Side-chain changes in a minibinder against a DUF2164 protein

A lone tyrosine stands among the aliphatic side chains of a largely helical site on the target, a DUF2164 domain-containing protein from Alphaproteobacteria. Variants of a 70-residue minibinder were compared at this site, each made from the running best and ranked against it. All structures and binding outcomes were computed, and none was measured.

Target sequence: MKKLALTPERRQSLVDELRRMSARDFDMPLSEFQAGEVVDRMTALIGPAIYNEAVQDVRLHLQRRLDDLDGEVFIDET

Starting binder sequence: MSPAEFQYFFTVLLYELLEKITKALKRRAENDFRADPGNEDIALEVLITQFMLKRVRSMKSAVKEAWANS

This is the structural model for those sequences.
Amino acid sequence: MKKLALTPERRQSLVDELRRMSARDFDMPLSEFQAGEVVDRMTALIGPAIYNEAVQDVRLHLQRRLDDLDGEVFIDET
Amino acid sequence: MSPAEFQYFFTVLLYELLEKITKALKRRAENDFRADPGNEDIALEVLITQFMLKRVRSMKSAVKEAWANS
Repeated sequence: MKKLALTPERRQSLVDELRRMSARDFDMPLSEFQAGEVVDRMTALIGPAIYNEAVQDVRLHLQRRLDDLDGEVFIDET
Repeated sequence: MSPAEFQYFFTVLLYELLEKITKALKRRAENDFRADPGNEDIALEVLITQFMLKRVRSMKSAVKEAWANS
């Protein structure tokens, strides 16, 4: 299974955003460390589950498109 | 703030964060594809991350709808 990873720059951007949202919208200020732990935990624990569900969604989507090929995309040769 | 209100707002915060994480993953996959557009593995990652984002948004909407109906 492919490991989900964020670049250090993108991780820091998410940490900063979480700190702004939690303080501004929910009156729940988080430290740099606390926000980092939340971002890391979300990526490690929830990301793979959603990724695997999305893989099944893609499979269903592609199967539907294969079924559509049977009668819709042929060009009239005459 | 009641305990139920705190649980709701914190749950929404977590889904907002998850949505932002998923958008970041999608943007990375899209950038990788632009750099290597013939790569079928990257094309698949773009599609997977698109469906990941769709699911996260659906989960967030479900939480908000359940709260509105409670």

In the starting model, the binder's first helix lay against the target's Leu14, Leu18, Met21, Phe26 and Met42. Its second helix covered the target's tyrosine, Tyr51, and the surrounding stretch from Ile50 to Leu62.

The first trial made the mutation L14E in the first helix. Its predicted effect was to reduce binding. The binder's Leu14 had rested on the target's Met42, and with glutamate there the complex could not be modelled reliably. A likely reason was the cost of stripping water from a carboxylate to set it against a nonpolar side chain.

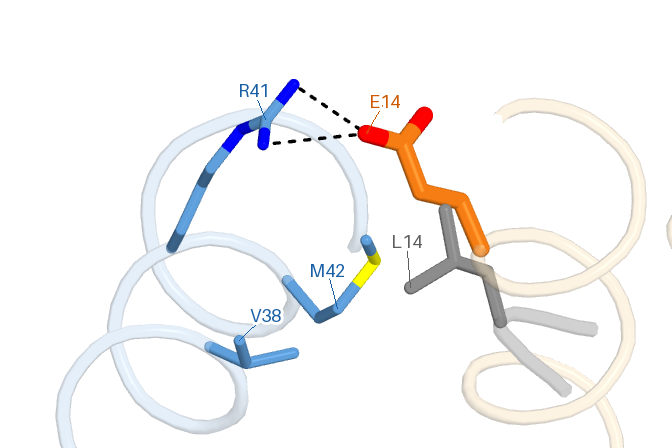
L14E near the target's Val38, Arg41 and Met42, with the old side chain in gray, the new one in orange and target residues in blue. These views use one predicted model apiece and draw its polar contacts as dashes; the text counts only contacts that most of the models share.

The second trial combined F9M, L18M and M52A, and predicted affinity fell relative to the running best. The binder's Phe9 had touched the target's Phe26, its Leu18 had met Met42, Ile46 and Ile50, and its Met52 had lain across Ile50, Tyr51 and Ala54. No dependable pose emerged. Alanine may have left a gap where methionine had been, but the three effects could not be separated.

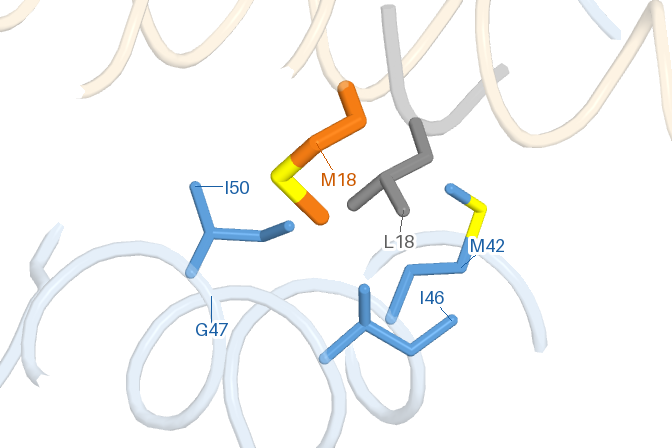
L18M beside the target's Met42, Ile46, Gly47 and Ile50.

The third trial brought together F10L, F51K and R55K. Judged against the running best, the modelled hold on the target was far looser. The binder's Phe10 had contacted the target's Met28, Phe51 had covered Ala54, Asp57, Val58 and His61, and Arg55 had formed salt bridges with Glu53 and Asp57. The variant's placement was uncertain. Losing a broad aromatic face and a forked guanidinium group one helical turn apart was a plausible cause, though no single mutation could be blamed.

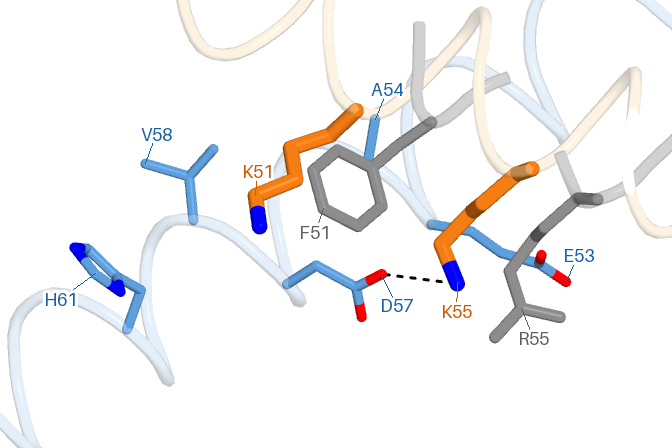
R55K and F51K with the target's Glu53, Ala54, Asp57, Val58 and His61.

The fourth trial, F51Q alone, gave a predicted loss of affinity. It removed the ring that had spanned the target's Ala54, Asp57, Val58 and His61, and left no trustworthy model of the complex. Glutamine's small polar amide was presumably a poor substitute for that hydrophobic cover. The starting design remained the running best.

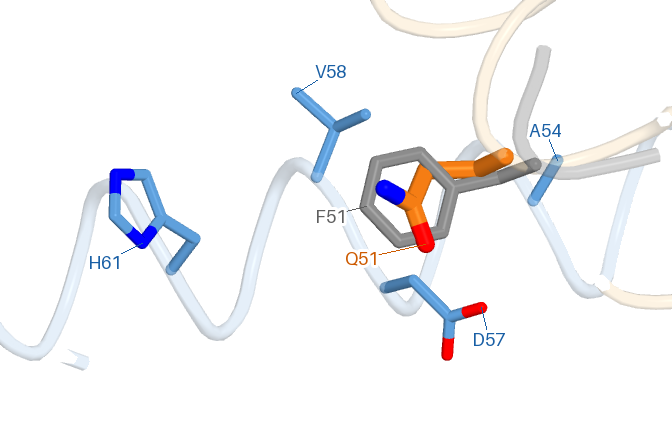
F51Q facing the target's Ala54, Asp57, Val58 and His61.

The fifth trial introduced R28Q, and this binder was predicted to be stronger than the running best. Arg28 had made a hydrogen bond to the backbone of the target's Ala5, whereas Gln28 settled against Thr7 and Arg10. Removing a positive charge near Arg10 may have eased the approach. The gain came although the binder's Phe6 and Leu13 lost contact with the target's Met28 and Leu18, respectively, and its Glu45 lost a salt bridge to Lys2. R28Q was carried forward.

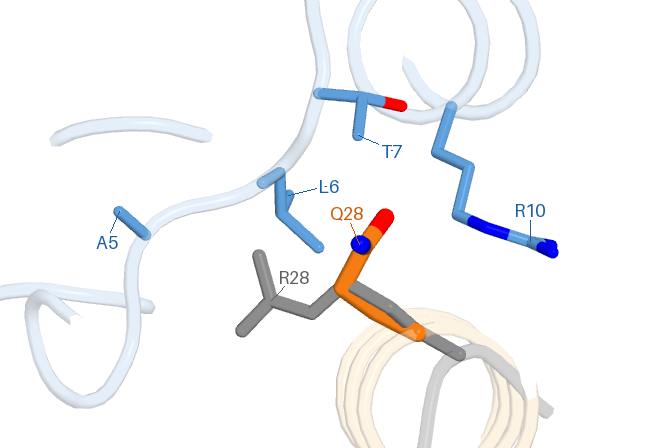
R28Q beside the target's Ala5, Leu6, Thr7 and Arg10.

The sixth trial made L25I, which essentially left predicted binding as it was. The binder's Leu25 had touched both Leu4 and Leu6 in the target's amino-terminal loop, while isoleucine reached only Leu4. This loop apparently accepted either aliphatic shape, and leucine was retained.

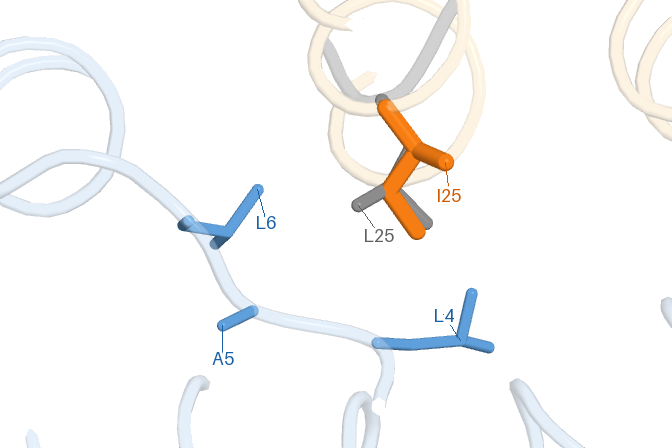
L25I next to the target's Leu4, Ala5 and Leu6.

The seventh trial combined L14Y, L47W and R55H, and computed affinity fell steeply. The binder's Leu14 had sat on the target's Met42, Leu47 on Val58 and Leu62, and Arg55 between Glu53 and Asp57. No convincing bound arrangement was found. The larger rings may have crowded their sites, and histidine, short and mostly uncharged, would be unlikely to keep both salt bridges, but their shares in the loss were unresolved.

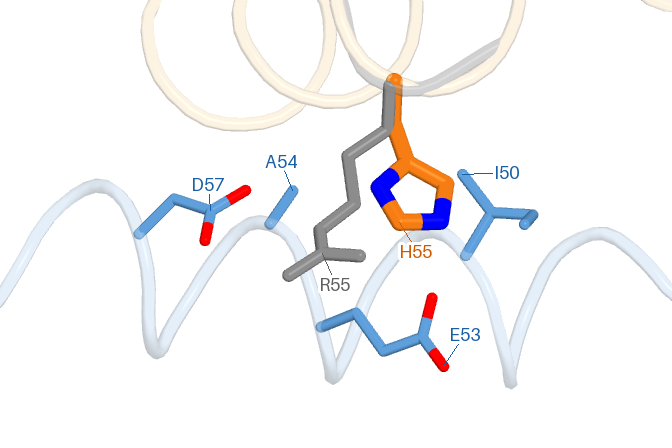
R55H, with the variant laid onto the earlier design's pose, near the target's Ile50, Glu53, Ala54 and Asp57.

The eighth trial made R55E alone. Compared with the running best, its predicted grip was much looser. The mutation put a carboxylate where arginine had paired with the target's Glu53 and Asp57, and the binder could no longer be placed with confidence. Attraction had probably given way to repulsion among three acidic groups.

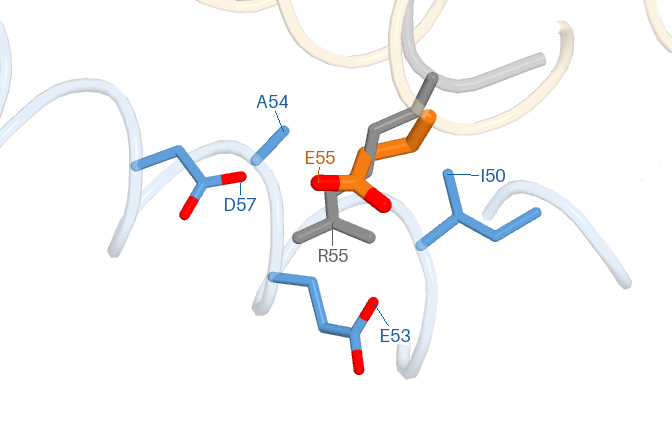
R55E with the target's Ile50, Glu53, Ala54 and Asp57.

The ninth trial, D32L, came out about level in predicted affinity. Neither aspartate nor leucine kept a steady contact with the target, which may explain why so different a side chain mattered so little. A salt bridge from the binder's Lys20 to the target's Glu17 disappeared without evident net cost. The mutation was not kept.

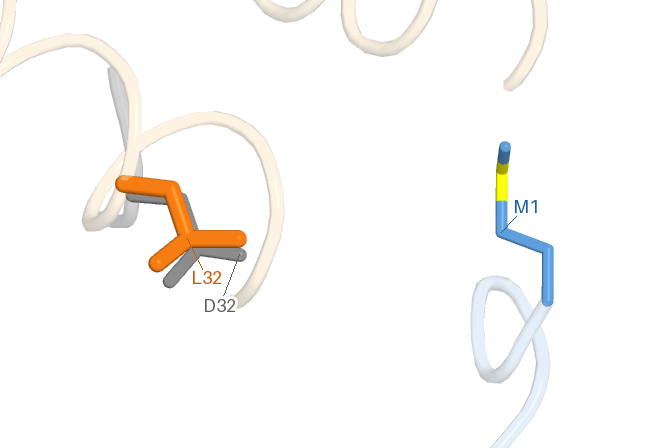
D32L shown with the target's Met1.

The tenth trial introduced L18W, giving a binder predicted to be comparable to the running best. Leucine had touched the target's Met42 and Ile46. Tryptophan added Leu45, Ala49, Ile50 and a hydrogen bond to the Met42 backbone. The binder's Ile21 also gained the target's Met42, Thr43 and Ile46, while its Leu17 lost the target's Leu18. The contacts did not explain why this wider footprint brought no advantage, and leucine stayed.

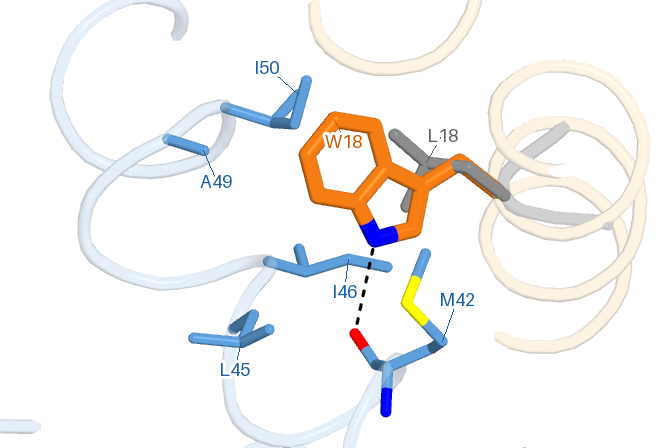
L18W among the target's Met42, Leu45, Ile46, Ala49 and Ile50.

The eleventh trial made R55M, whose effect was to cut predicted binding sharply. Methionine offered a long, flexible chain but none of arginine's charge toward the target's Glu53 and Asp57, and no reliable pose resulted. Since a neutral residue fared badly, as the acidic one had, the salt bridges themselves appeared to matter.

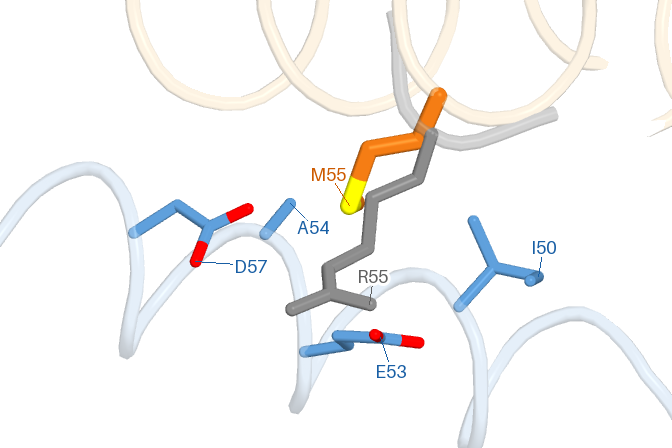
R55M near the target's Ile50, Glu53, Ala54 and Asp57.

The twelfth trial made N31D, and predicted affinity rose relative to the running best. The binder's Asn31 had only grazed the target's Arg10, whereas Asp31 formed a salt bridge with it. The two side chains are almost the same size, so the added negative charge was the likely source of the gain. N31D joined R28Q in the running best.

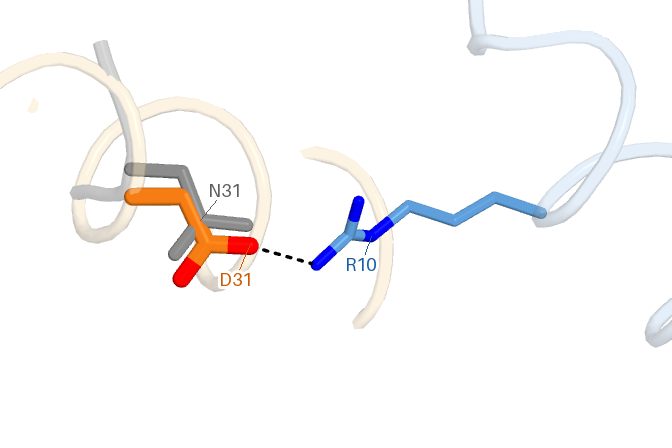
N31D beside the target's Arg10.

The thirteenth trial introduced F10K, and the modelled hold was neither appreciably firmer nor looser. By this stage the binder's Phe10 had no persistent contact with the target, and lysine made none either. The charge could presumably remain in water. Phenylalanine was retained.

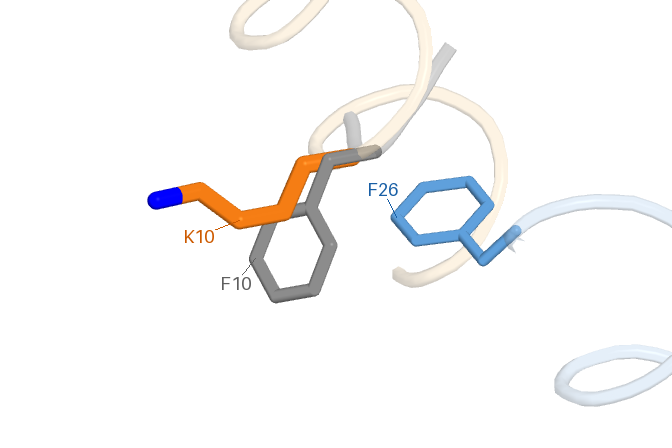
F10K shown with the target's Phe26.

The fourteenth trial, Q28I, brought a predicted loss of affinity and was set aside. In the running best, Gln28 now made hydrogen bonds to the backbone of the target's Ala5 and Thr7 while lying against Leu6, Thr7 and Arg10. Isoleucine preserved that packing but could supply neither bond, which suggested that the loop favored a neutral polar partner for its exposed backbone.

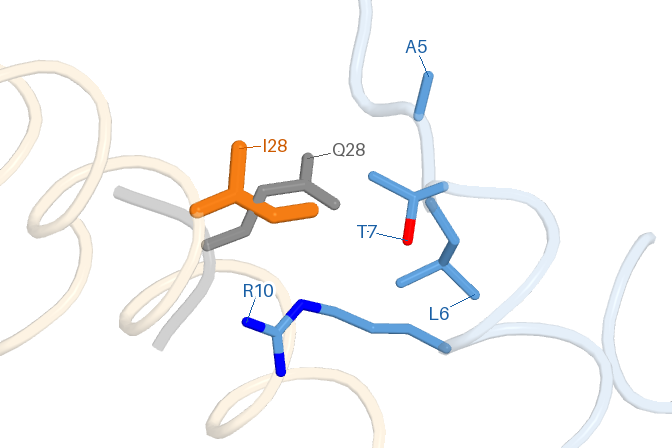
Q28I alongside the target's Ala5, Leu6, Thr7 and Arg10.

The fifteenth trial combined F9K, F10L and L13F, and the resulting binder was predicted to be stronger than the running best. Lys9 kept the old contact with the target's Phe26 and added Asp25, including a hydrogen bond to its backbone. Leu10 reached Phe26, which Phe10 had not. Leu13 had touched the target's Met21 and Phe26, and Phe13 extended this to Leu18, Ser22 and Asp25. Fuller coverage seemed to outweigh a new, close approach of the binder's Glu16 to the like-charged Asp25. All three mutations were carried forward, and the credit belonged to the set.

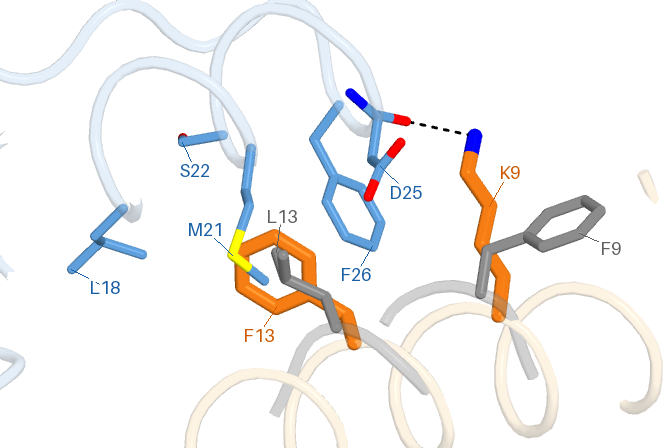
L13F and F9K with the target's Leu18, Met21, Ser22, Asp25 and Phe26.

The sixteenth trial made F13I, L14Q and I48F, which together greatly reduced predicted binding. The binder's Phe13 had spread across the target from Leu18 to Phe26, Leu14 had met Met42, and Ile48 had fitted against Tyr51 and Val55. The variant yielded no credible complex. Shrinking the first side chain, making the second polar and enlarging the third could each have disturbed the packing.

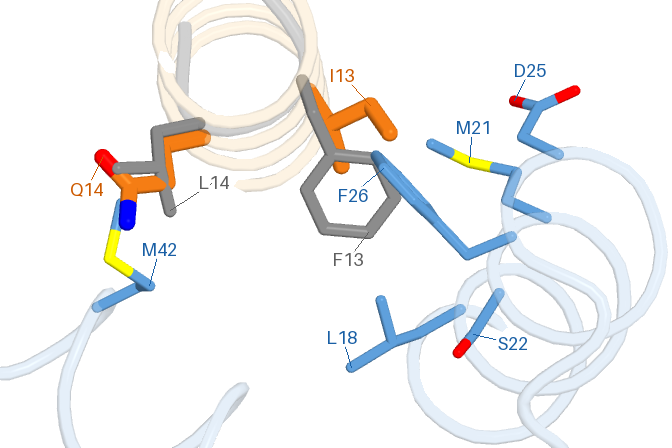
F13I and L14Q near the target's Leu18, Met21, Ser22, Asp25, Phe26 and Met42.

The seventeenth trial made M52L, and expected affinity fell far below that of the running best. Leucine kept methionine's contacts with the target's Ile50, Tyr51 and Ala54 and even added Ile46. Elsewhere, however, the binder's Phe51 lost Ala54, its Arg55 stopped packing against Asp57, and its Ala24 lost Leu6. The branched side chain may have shifted the helix where flexible methionine had let it sit closely, although the contacts only partly explained so large a loss.

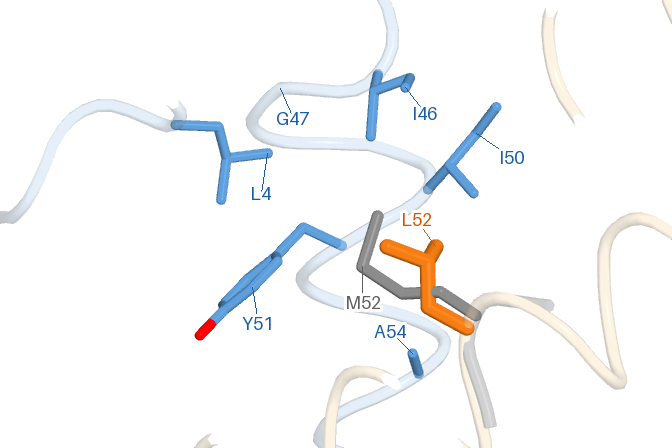
M52L among the target's Leu4, Ile46, Gly47, Ile50, Tyr51 and Ala54.

The eighteenth trial introduced D31P. Against the running best, its predicted hold was looser. Proline gave up the salt bridge to the target's Arg10 and made no lasting contact of its own, and the binder's Ala24 parted from the target's Leu6. Lacking a backbone amide hydrogen, proline may also have distorted the first helix. Aspartate was kept.

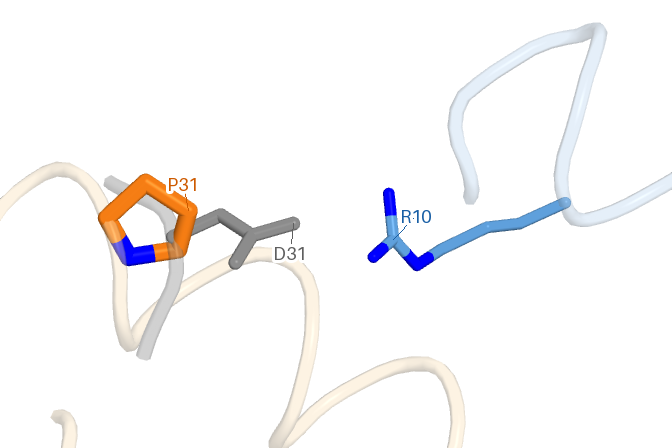
D31P near the target's Arg10.

The best design overall was that of the fifteenth trial. It carried F9K, F10L, L13F, R28Q and N31D, and its predicted binding was far better than that of the start.

Final binder sequence: MSPAEFQYKLTVFLYELLEKITKALKRQAEDDFRADPGNEDIALEVLITQFMLKRVRSMKSAVKEAWANS

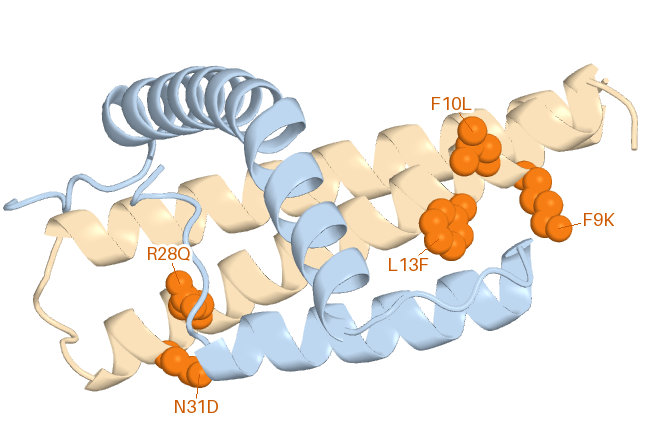
The whole final complex, with the target in pale blue, the binder in pale orange and side chains that differ from the start as orange spheres.

The predictions favored a hydrophobic face with well-placed polar partners around it. On the binder's second helix, that meant an aromatic ring at position 51, flexible methionine at 52 against the target's Ile50, Tyr51 and Ala54, and arginine at 55 for Glu53 and Asp57. On the first helix, it meant leucine at 14 for the target's Met42, a neutral amide at 28 for the loop backbone, and a carboxylate at 31 for Arg10. The binder's Lys9, Leu10 and Phe13 were favored as a group around the target's Phe26.

The predictions disfavored an acid at binder position 14, a polar replacement at 51, leucine at 52, a neutral or acidic residue at 55, isoleucine at 28 and proline at 31. Extra bulk at 18 or hydrophobicity at 32 brought no computed benefit, so matching shape and charge appeared to count for more than simply adding nonpolar surface.